# A nanobody against a Streptomyces polyketide synthase

The target is a polyketide synthase from an unclassified Streptomyces, and the sequence used here may be a single domain of it. The site is a mostly helical surface with adjoining loops.

Target sequence: MSSNIHPHSQEGLEAWLAEQIATHVGVPSGQILPDVDFADHGLESVSAFVLCGDIETYLDLAIEPTAAWDHPTVRALAQYLRGQLDLRDGPELSGLGSAKDHGGAGS

Starting nanobody (VHH): EVQLQASGGGFVQPGGSLRLSCAASGATSSFYIHGWFRQAPGKEREFVSAIVLGGGETHYYADSVKGRFTISRDNSKNTVYLQMNSLRAEDTATYYCAWDRSKTISRGFDYWGQGTQVTVSS

Numbering runs sequentially along each chain and follows no antibody scheme. On the target, the helices contribute residues including F38, A39, S45, V46, A48, F49, V50, E56, A68 and W69, while the loops supply L43, E44 and the stretch from A62 to T66. The nanobody meets this surface with all three CDRs and part of its framework.

Every structure here is computed, and every statement about binding comes from a prediction of the interface, with nothing measured. Each step mutates the running best, initially the starting nanobody, and is compared with it.

## CDR2 and its neighbours at target V46 and F49

Step 1 makes A50V in CDR2 and S102G in CDR3. Binder A50 rests against target F49, and S102 only grazes target S45. The modelled interaction is about unchanged, so neither mutation is kept. V50 still meets target F49, although binder F47 loses its contact with that ring, and G102 lies loosely by target E44, S45 and V46. There seems to be room for valine, with no evident benefit.

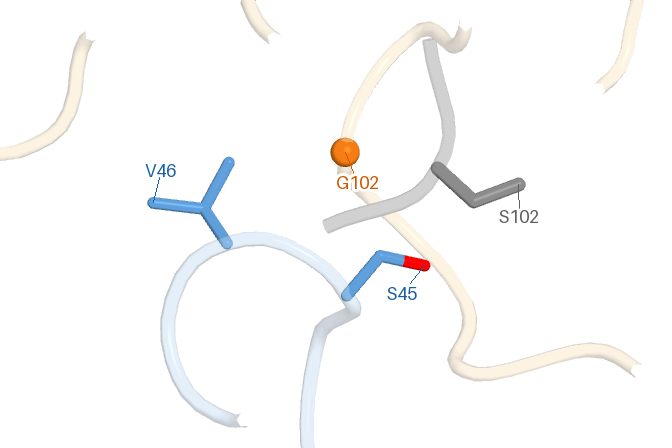
S102G near target S45 and V46, with the old binder laid onto the new pose, the old side chain gray, the new residue orange and the target's residues blue. Dashes in these pictures mark polar contacts in a single prediction; the text counts only contacts that most of the models share.

Step 2 combines A50Y with G54L, replacing the alanine on target F49 and a glycine that brushes target V46. The variant comes out far behind in the prediction and is dropped. It has no reliable pose from which to read contacts. A tyrosine may be too large for the space beside F49, but the leucine's share is unknown.

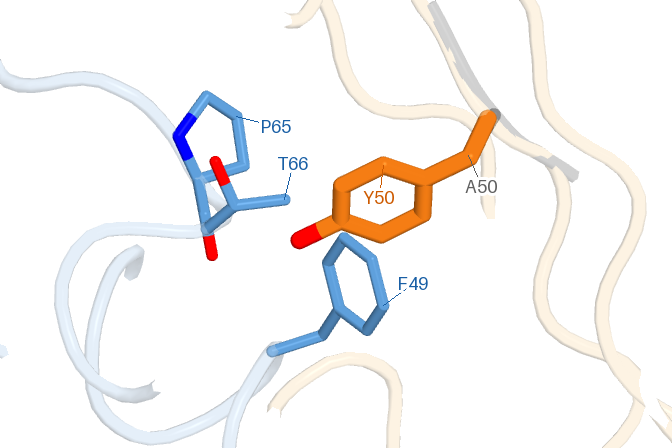
A50Y with target F49, P65 and T66, the variant laid onto the earlier design's pose.

Step 3 introduces V52D and T104I. Binder V52 sits against target V46 and F49, while T104 touches target G42 and has a backbone hydrogen bond to S45. The modelled interaction gets much weaker, and the starting design stays. No dependable placement emerges. Burying a carboxylate against nonpolar side chains is a likely cost, though the change at 104 could also matter.

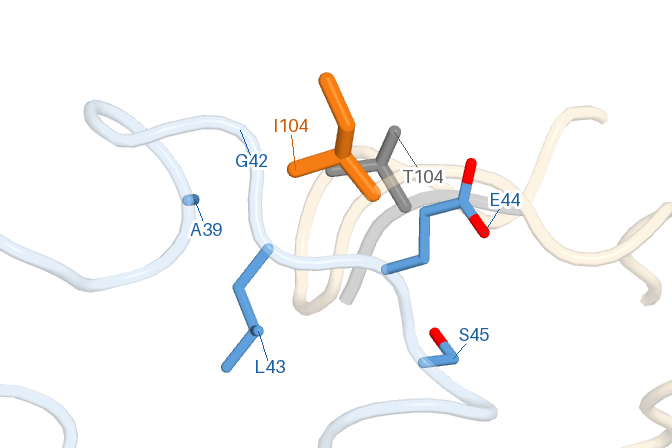
T104I among target A39, G42, L43, E44 and S45.

Step 4 changes only the alanine that lies on target F49, with A50P. This falls far behind in the prediction and is discarded, the complex having no well-defined arrangement. Proline lacks an amide hydrogen and restricts the backbone, so it probably distorts the strand that presents this part of CDR2.

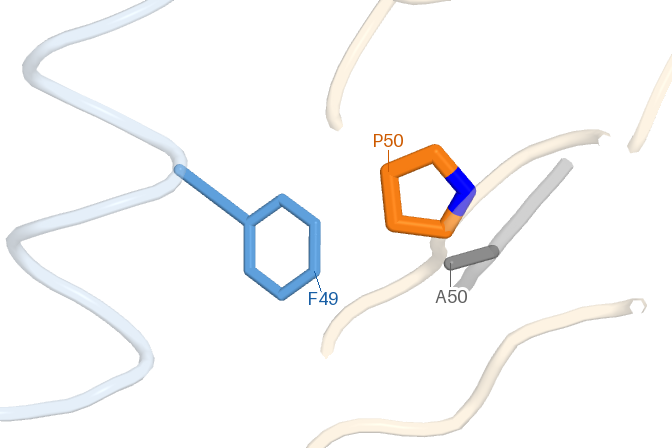
A50P beside target F49.

## The rim along target E44, V46 and V50

Step 5 pairs Y32F in CDR1 with K103M in CDR3. Binder Y32 skims target V46, and K103 lies against target E44 while its main chain hydrogen-bonds to that of S45. The modelled interaction gets stronger, and both mutations enter the running best. F32 remains a marginal contact, and M103 keeps the hydrogen bond but gives up the packing on E44. These contacts do not explain the gain.

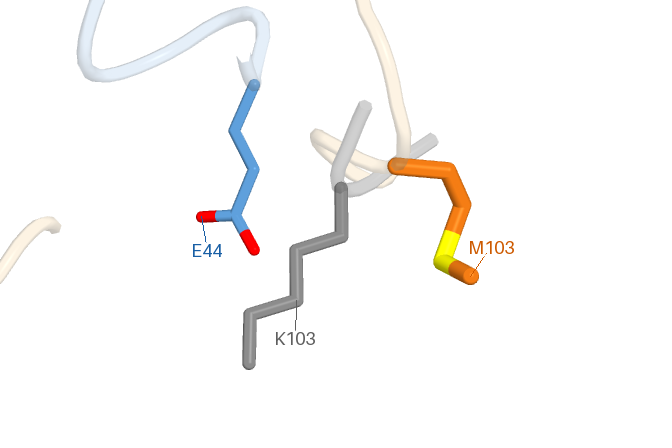
K103M beside target E44.

Step 6 makes G54Y and T58L in CDR2. Binder G54 has only a glancing contact with target V46, and T58 has no lasting contact at all. The pair comes out ahead in the prediction and is carried forward. Y54 now covers target V46 and V50, L58 just reaches V50, and binder D63 gains a backbone hydrogen bond to target E64. A ring laid over two valines plausibly buries more nonpolar surface, although the step does not separate the two mutations.

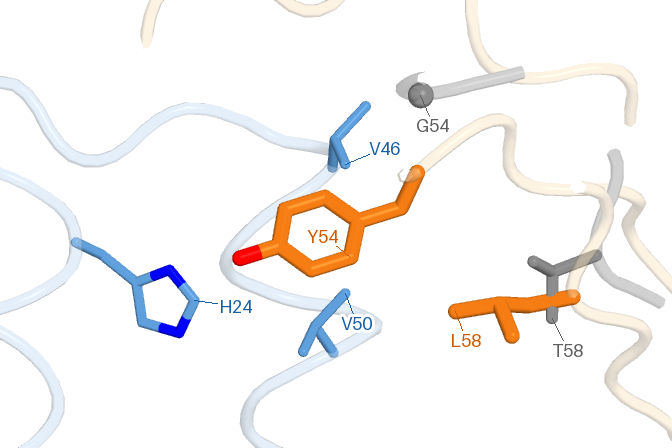
G54Y and T58L with target H24, V46 and V50.

## CDR3 and the surfaces around target W69 and F49

Step 7 is I105S. Binder I105 nestles among target F38, A39, L43, A48, A68 and W69, with a main-chain hydrogen bond to L43. The modelled interaction gets weaker, so isoleucine stays. S105 keeps that bond and adds hydrogen bonds to the backbone of target A39 and L43, but the packing is gone. The polar contacts apparently cannot make up for leaving a hydrophobic pocket unfilled.

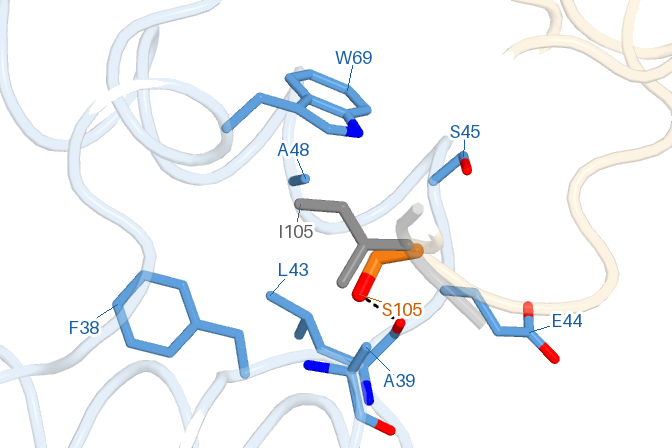
I105S among target F38, A39, L43, A48 and W69.

Step 8 brings in I33G and D100S. Binder I33 presses against target S45, V46 and F49, whereas D100 hardly reaches S45. In the prediction the variant lands far behind, and it is set aside. Its position on the target is uncertain. Stripping the side chain from 33 probably removes important cover for V46 and F49, though losing D100 might also reshape CDR3.

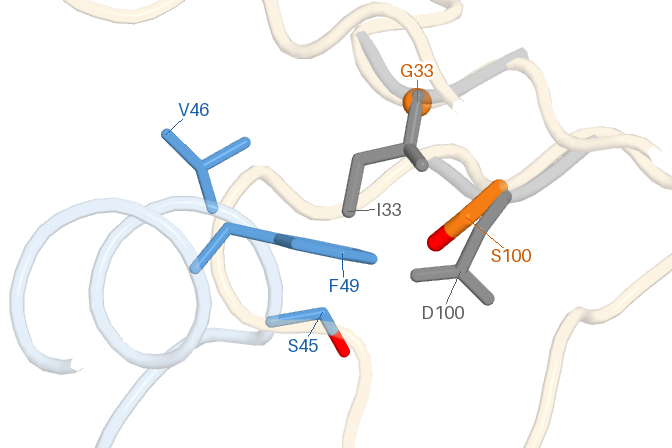
I33G and D100S with target S45, V46 and F49, the variant laid onto the earlier design's pose.

Step 9 makes D100L and F109P, replacing the aspartate at the edge of target S45 and a phenylalanine that leans on target F49. The result is a weaker modelled interaction, and the running best stands. Neither new residue holds a contact with the target, although binder S102 gains a hydrogen bond to target E44 and M103 a backbone one to S45. The lost ring contact is a plausible cause, as is a change in the loop's shape.

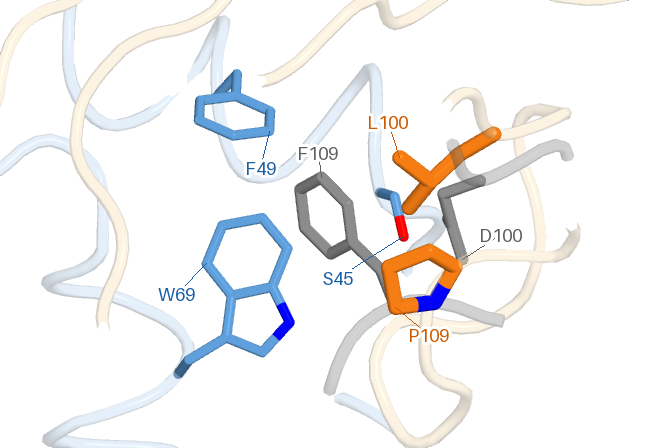
F109P and D100L with target S45, F49 and W69.

Step 10 applies I105N to the isoleucine in the pocket lined by target F38, L43 and W69. It comes out behind in the prediction and is not kept. N105 packs only against target A39 and loses the main-chain bond to L43, while binder R107 picks up a salt bridge with target D37. Asparagine is closer to isoleucine in size than serine is, which suggests that polarity is part of the problem.

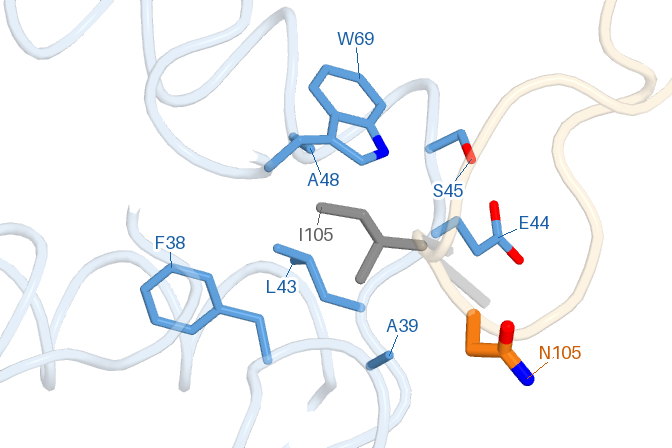
I105N among target F38, A39, L43, A48 and W69.

Step 11 joins A50I with R107W. Binder A50 contacts target F49, and in the running best R107 only brushes target W69. The modelled interaction gets far weaker, and both mutations are dropped. There is no trustworthy pose to inspect. Since valine was tolerated at 50, isoleucine may just exceed the available space, but the bulky tryptophan could equally be responsible.

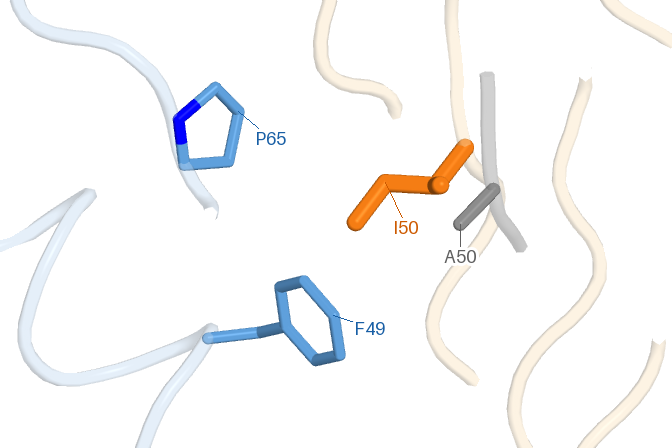
A50I beside target F49 and P65.

Step 12 makes I105M, again replacing the isoleucine held by target F38, A39, L43, A48, A68 and W69. The variant comes out ahead in the prediction and becomes the running best. M105 retains all of those contacts and the main-chain bond to L43, and it also reaches target E44. Methionine is nonpolar, unlike serine and asparagine, and its longer, flexible chain probably follows the pocket better than branched isoleucine does.

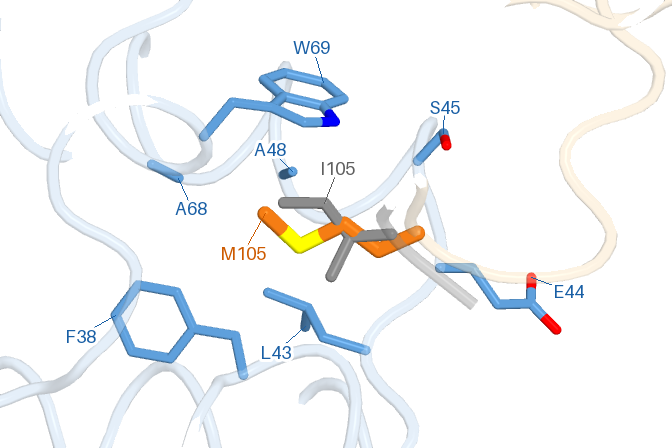
I105M among target F38, L43, E44, A48, A68 and W69.

## The three CDRs along the helix from target S45 to V50

Step 13 combines F32I with A50Y. Binder F32 lightly touches target V46, and A50 lies against target F49. The prediction puts this variant far behind, leaving the running best as it is. The nanobody finds no convincing placement. Tyrosine at 50 has now given the same result with two different partners, which strengthens the case for crowding near F49.

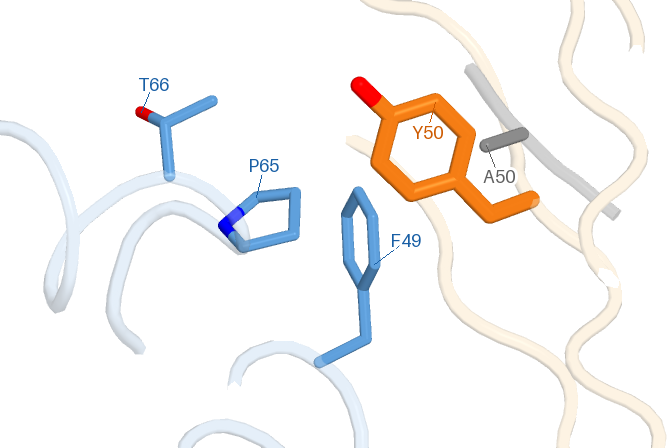
A50Y with target F49, P65 and T66.

Step 14 introduces F32P and M103H. At this stage both old residues are peripheral, F32 grazing target V46 and M103 grazing target E44. The modelled interaction gets stronger, and the pair is kept. P32 settles against V46 and H103 makes a main-chain hydrogen bond with target S45. Meanwhile, binder T104 loses its backbone bond to S45 and M105 its contact with E44. The loops may sit more snugly at the start of the helix, but neither mutation can be credited alone.

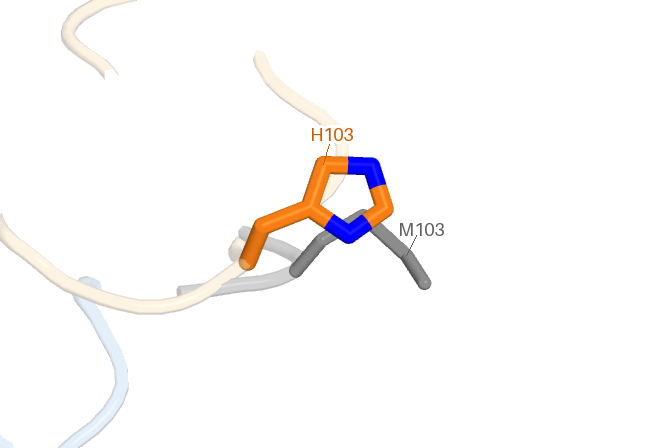
M103H, with no target residue close enough to be drawn.

Step 15 exchanges aromatic rings with Y54F and F109W. Binder Y54 lies over target V46 and V50, and F109 meets target F49. The variant comes out about level in the prediction and is not adopted. Both new rings keep the same partners, and binder D63 gains packing against target E64. The simplest reading is that the hydroxyl at 54 matters little and that 109 accepts a larger ring.

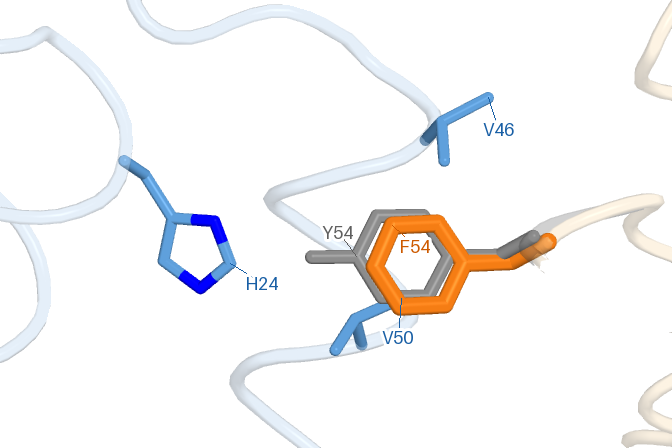
Y54F with target H24, V46 and V50.

Step 16 makes S102T and S106G. Binder S102 by now hydrogen-bonds to the backbone of target S45 and V46 and rests against V46, while S106 has no persistent contact. The modelled interaction gets weaker, so both serines remain. T102 lacks those hydrogen bonds and only skirts target E44, S45 and V46, and G106 just reaches target W69. Threonine's extra methyl may push its hydroxyl out of place, or glycine may loosen the loop. Glycine at 102 had no evident cost in step 1, but the serine was not then making these bonds.

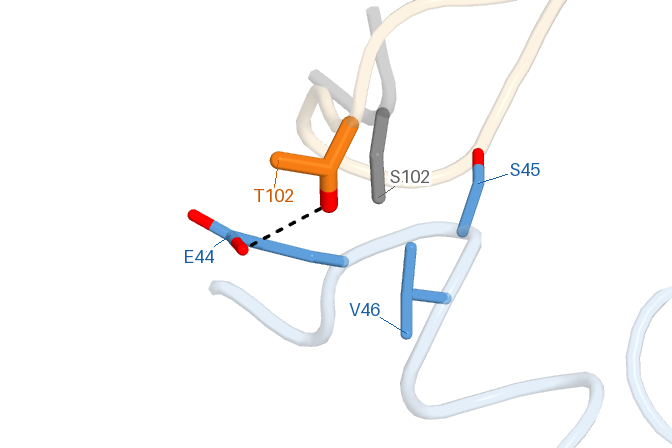
S102T beside target E44, S45 and V46.

Step 17 pairs H103R with F109L. Binder H103 is bonded main chain to main chain with target S45, and F109 rests on target F49. The pair comes out behind in the prediction and is dropped. R103 preserves the hydrogen bond, but L109 makes no stable contact with the target. Together with steps 9 and 15, this points to a preference for an aromatic ring at 109, though that position is never changed alone.

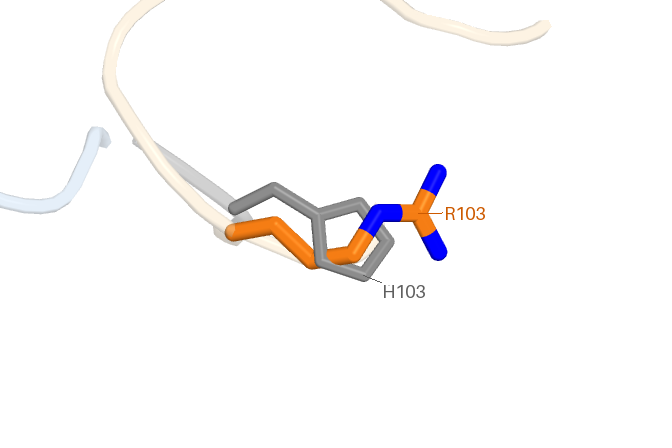
H103R, with no target residue near enough to be shown.

## The whole interface

The best design overall is the one from step 14, which comes out far ahead of the start in the prediction and has a confidently modelled interface. Relative to the starting nanobody, it carries Y32P, G54Y, T58L, K103H and I105M.

Final sequence: EVQLQASGGGFVQPGGSLRLSCAASGATSSFPIHGWFRQAPGKEREFVSAIVLYGGELHYYADSVKGRFTISRDNSKNTVYLQMNSLRAEDTATYYCAWDRSHTMSRGFDYWGQGTQVTVSS

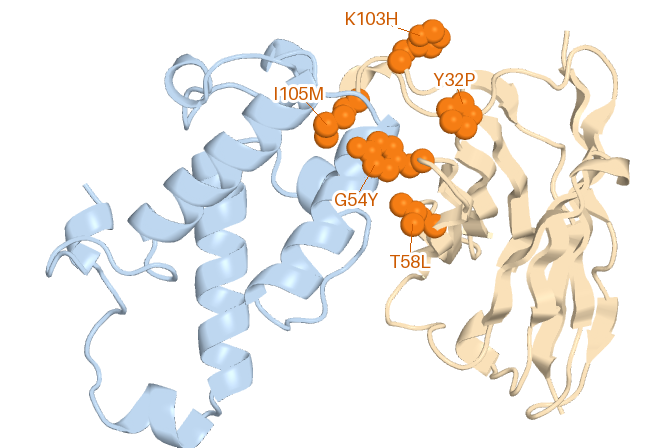
The whole final complex, with the target pale blue, the binder pale orange and the side chains that differ from the start shown as orange spheres.

The predictions favor a binder that covers two nonpolar areas of this target. One is the pocket formed by target F38, L43, A48, A68 and W69, which takes a hydrophobic side chain from binder position 105, with methionine ahead of isoleucine. The other is the helix face bearing target V46, F49 and V50. Binder I33, F47, A50, V52, Y60 and F109 surround F49, while P32 and Y54 extend the cover over V46. Here the favored pattern, drawn mostly from paired mutations, is a small residue at 50, aliphatic side chains at 33 and 52, and aromatic rings at 54 and 109.

Polar contacts border these areas. Binder S102 bonds to the backbone of target S45 and V46, a role that seems to suit serine, and the main chain at 103 and 105 pairs with that of target S45 and L43. In the framework, Y60 bonds to the backbone of target F49, D63 has a backbone bond to target E64 despite their like charges, and K66 forms a salt bridge with target E56. No step tests those framework positions.

The predictions argue most directly against serine or asparagine at 105 and proline at 50. With less certainty, they also disfavor anything larger than valine at 50, a negative charge at 52, glycine at 33, threonine at 102 and the loss of the ring at 109.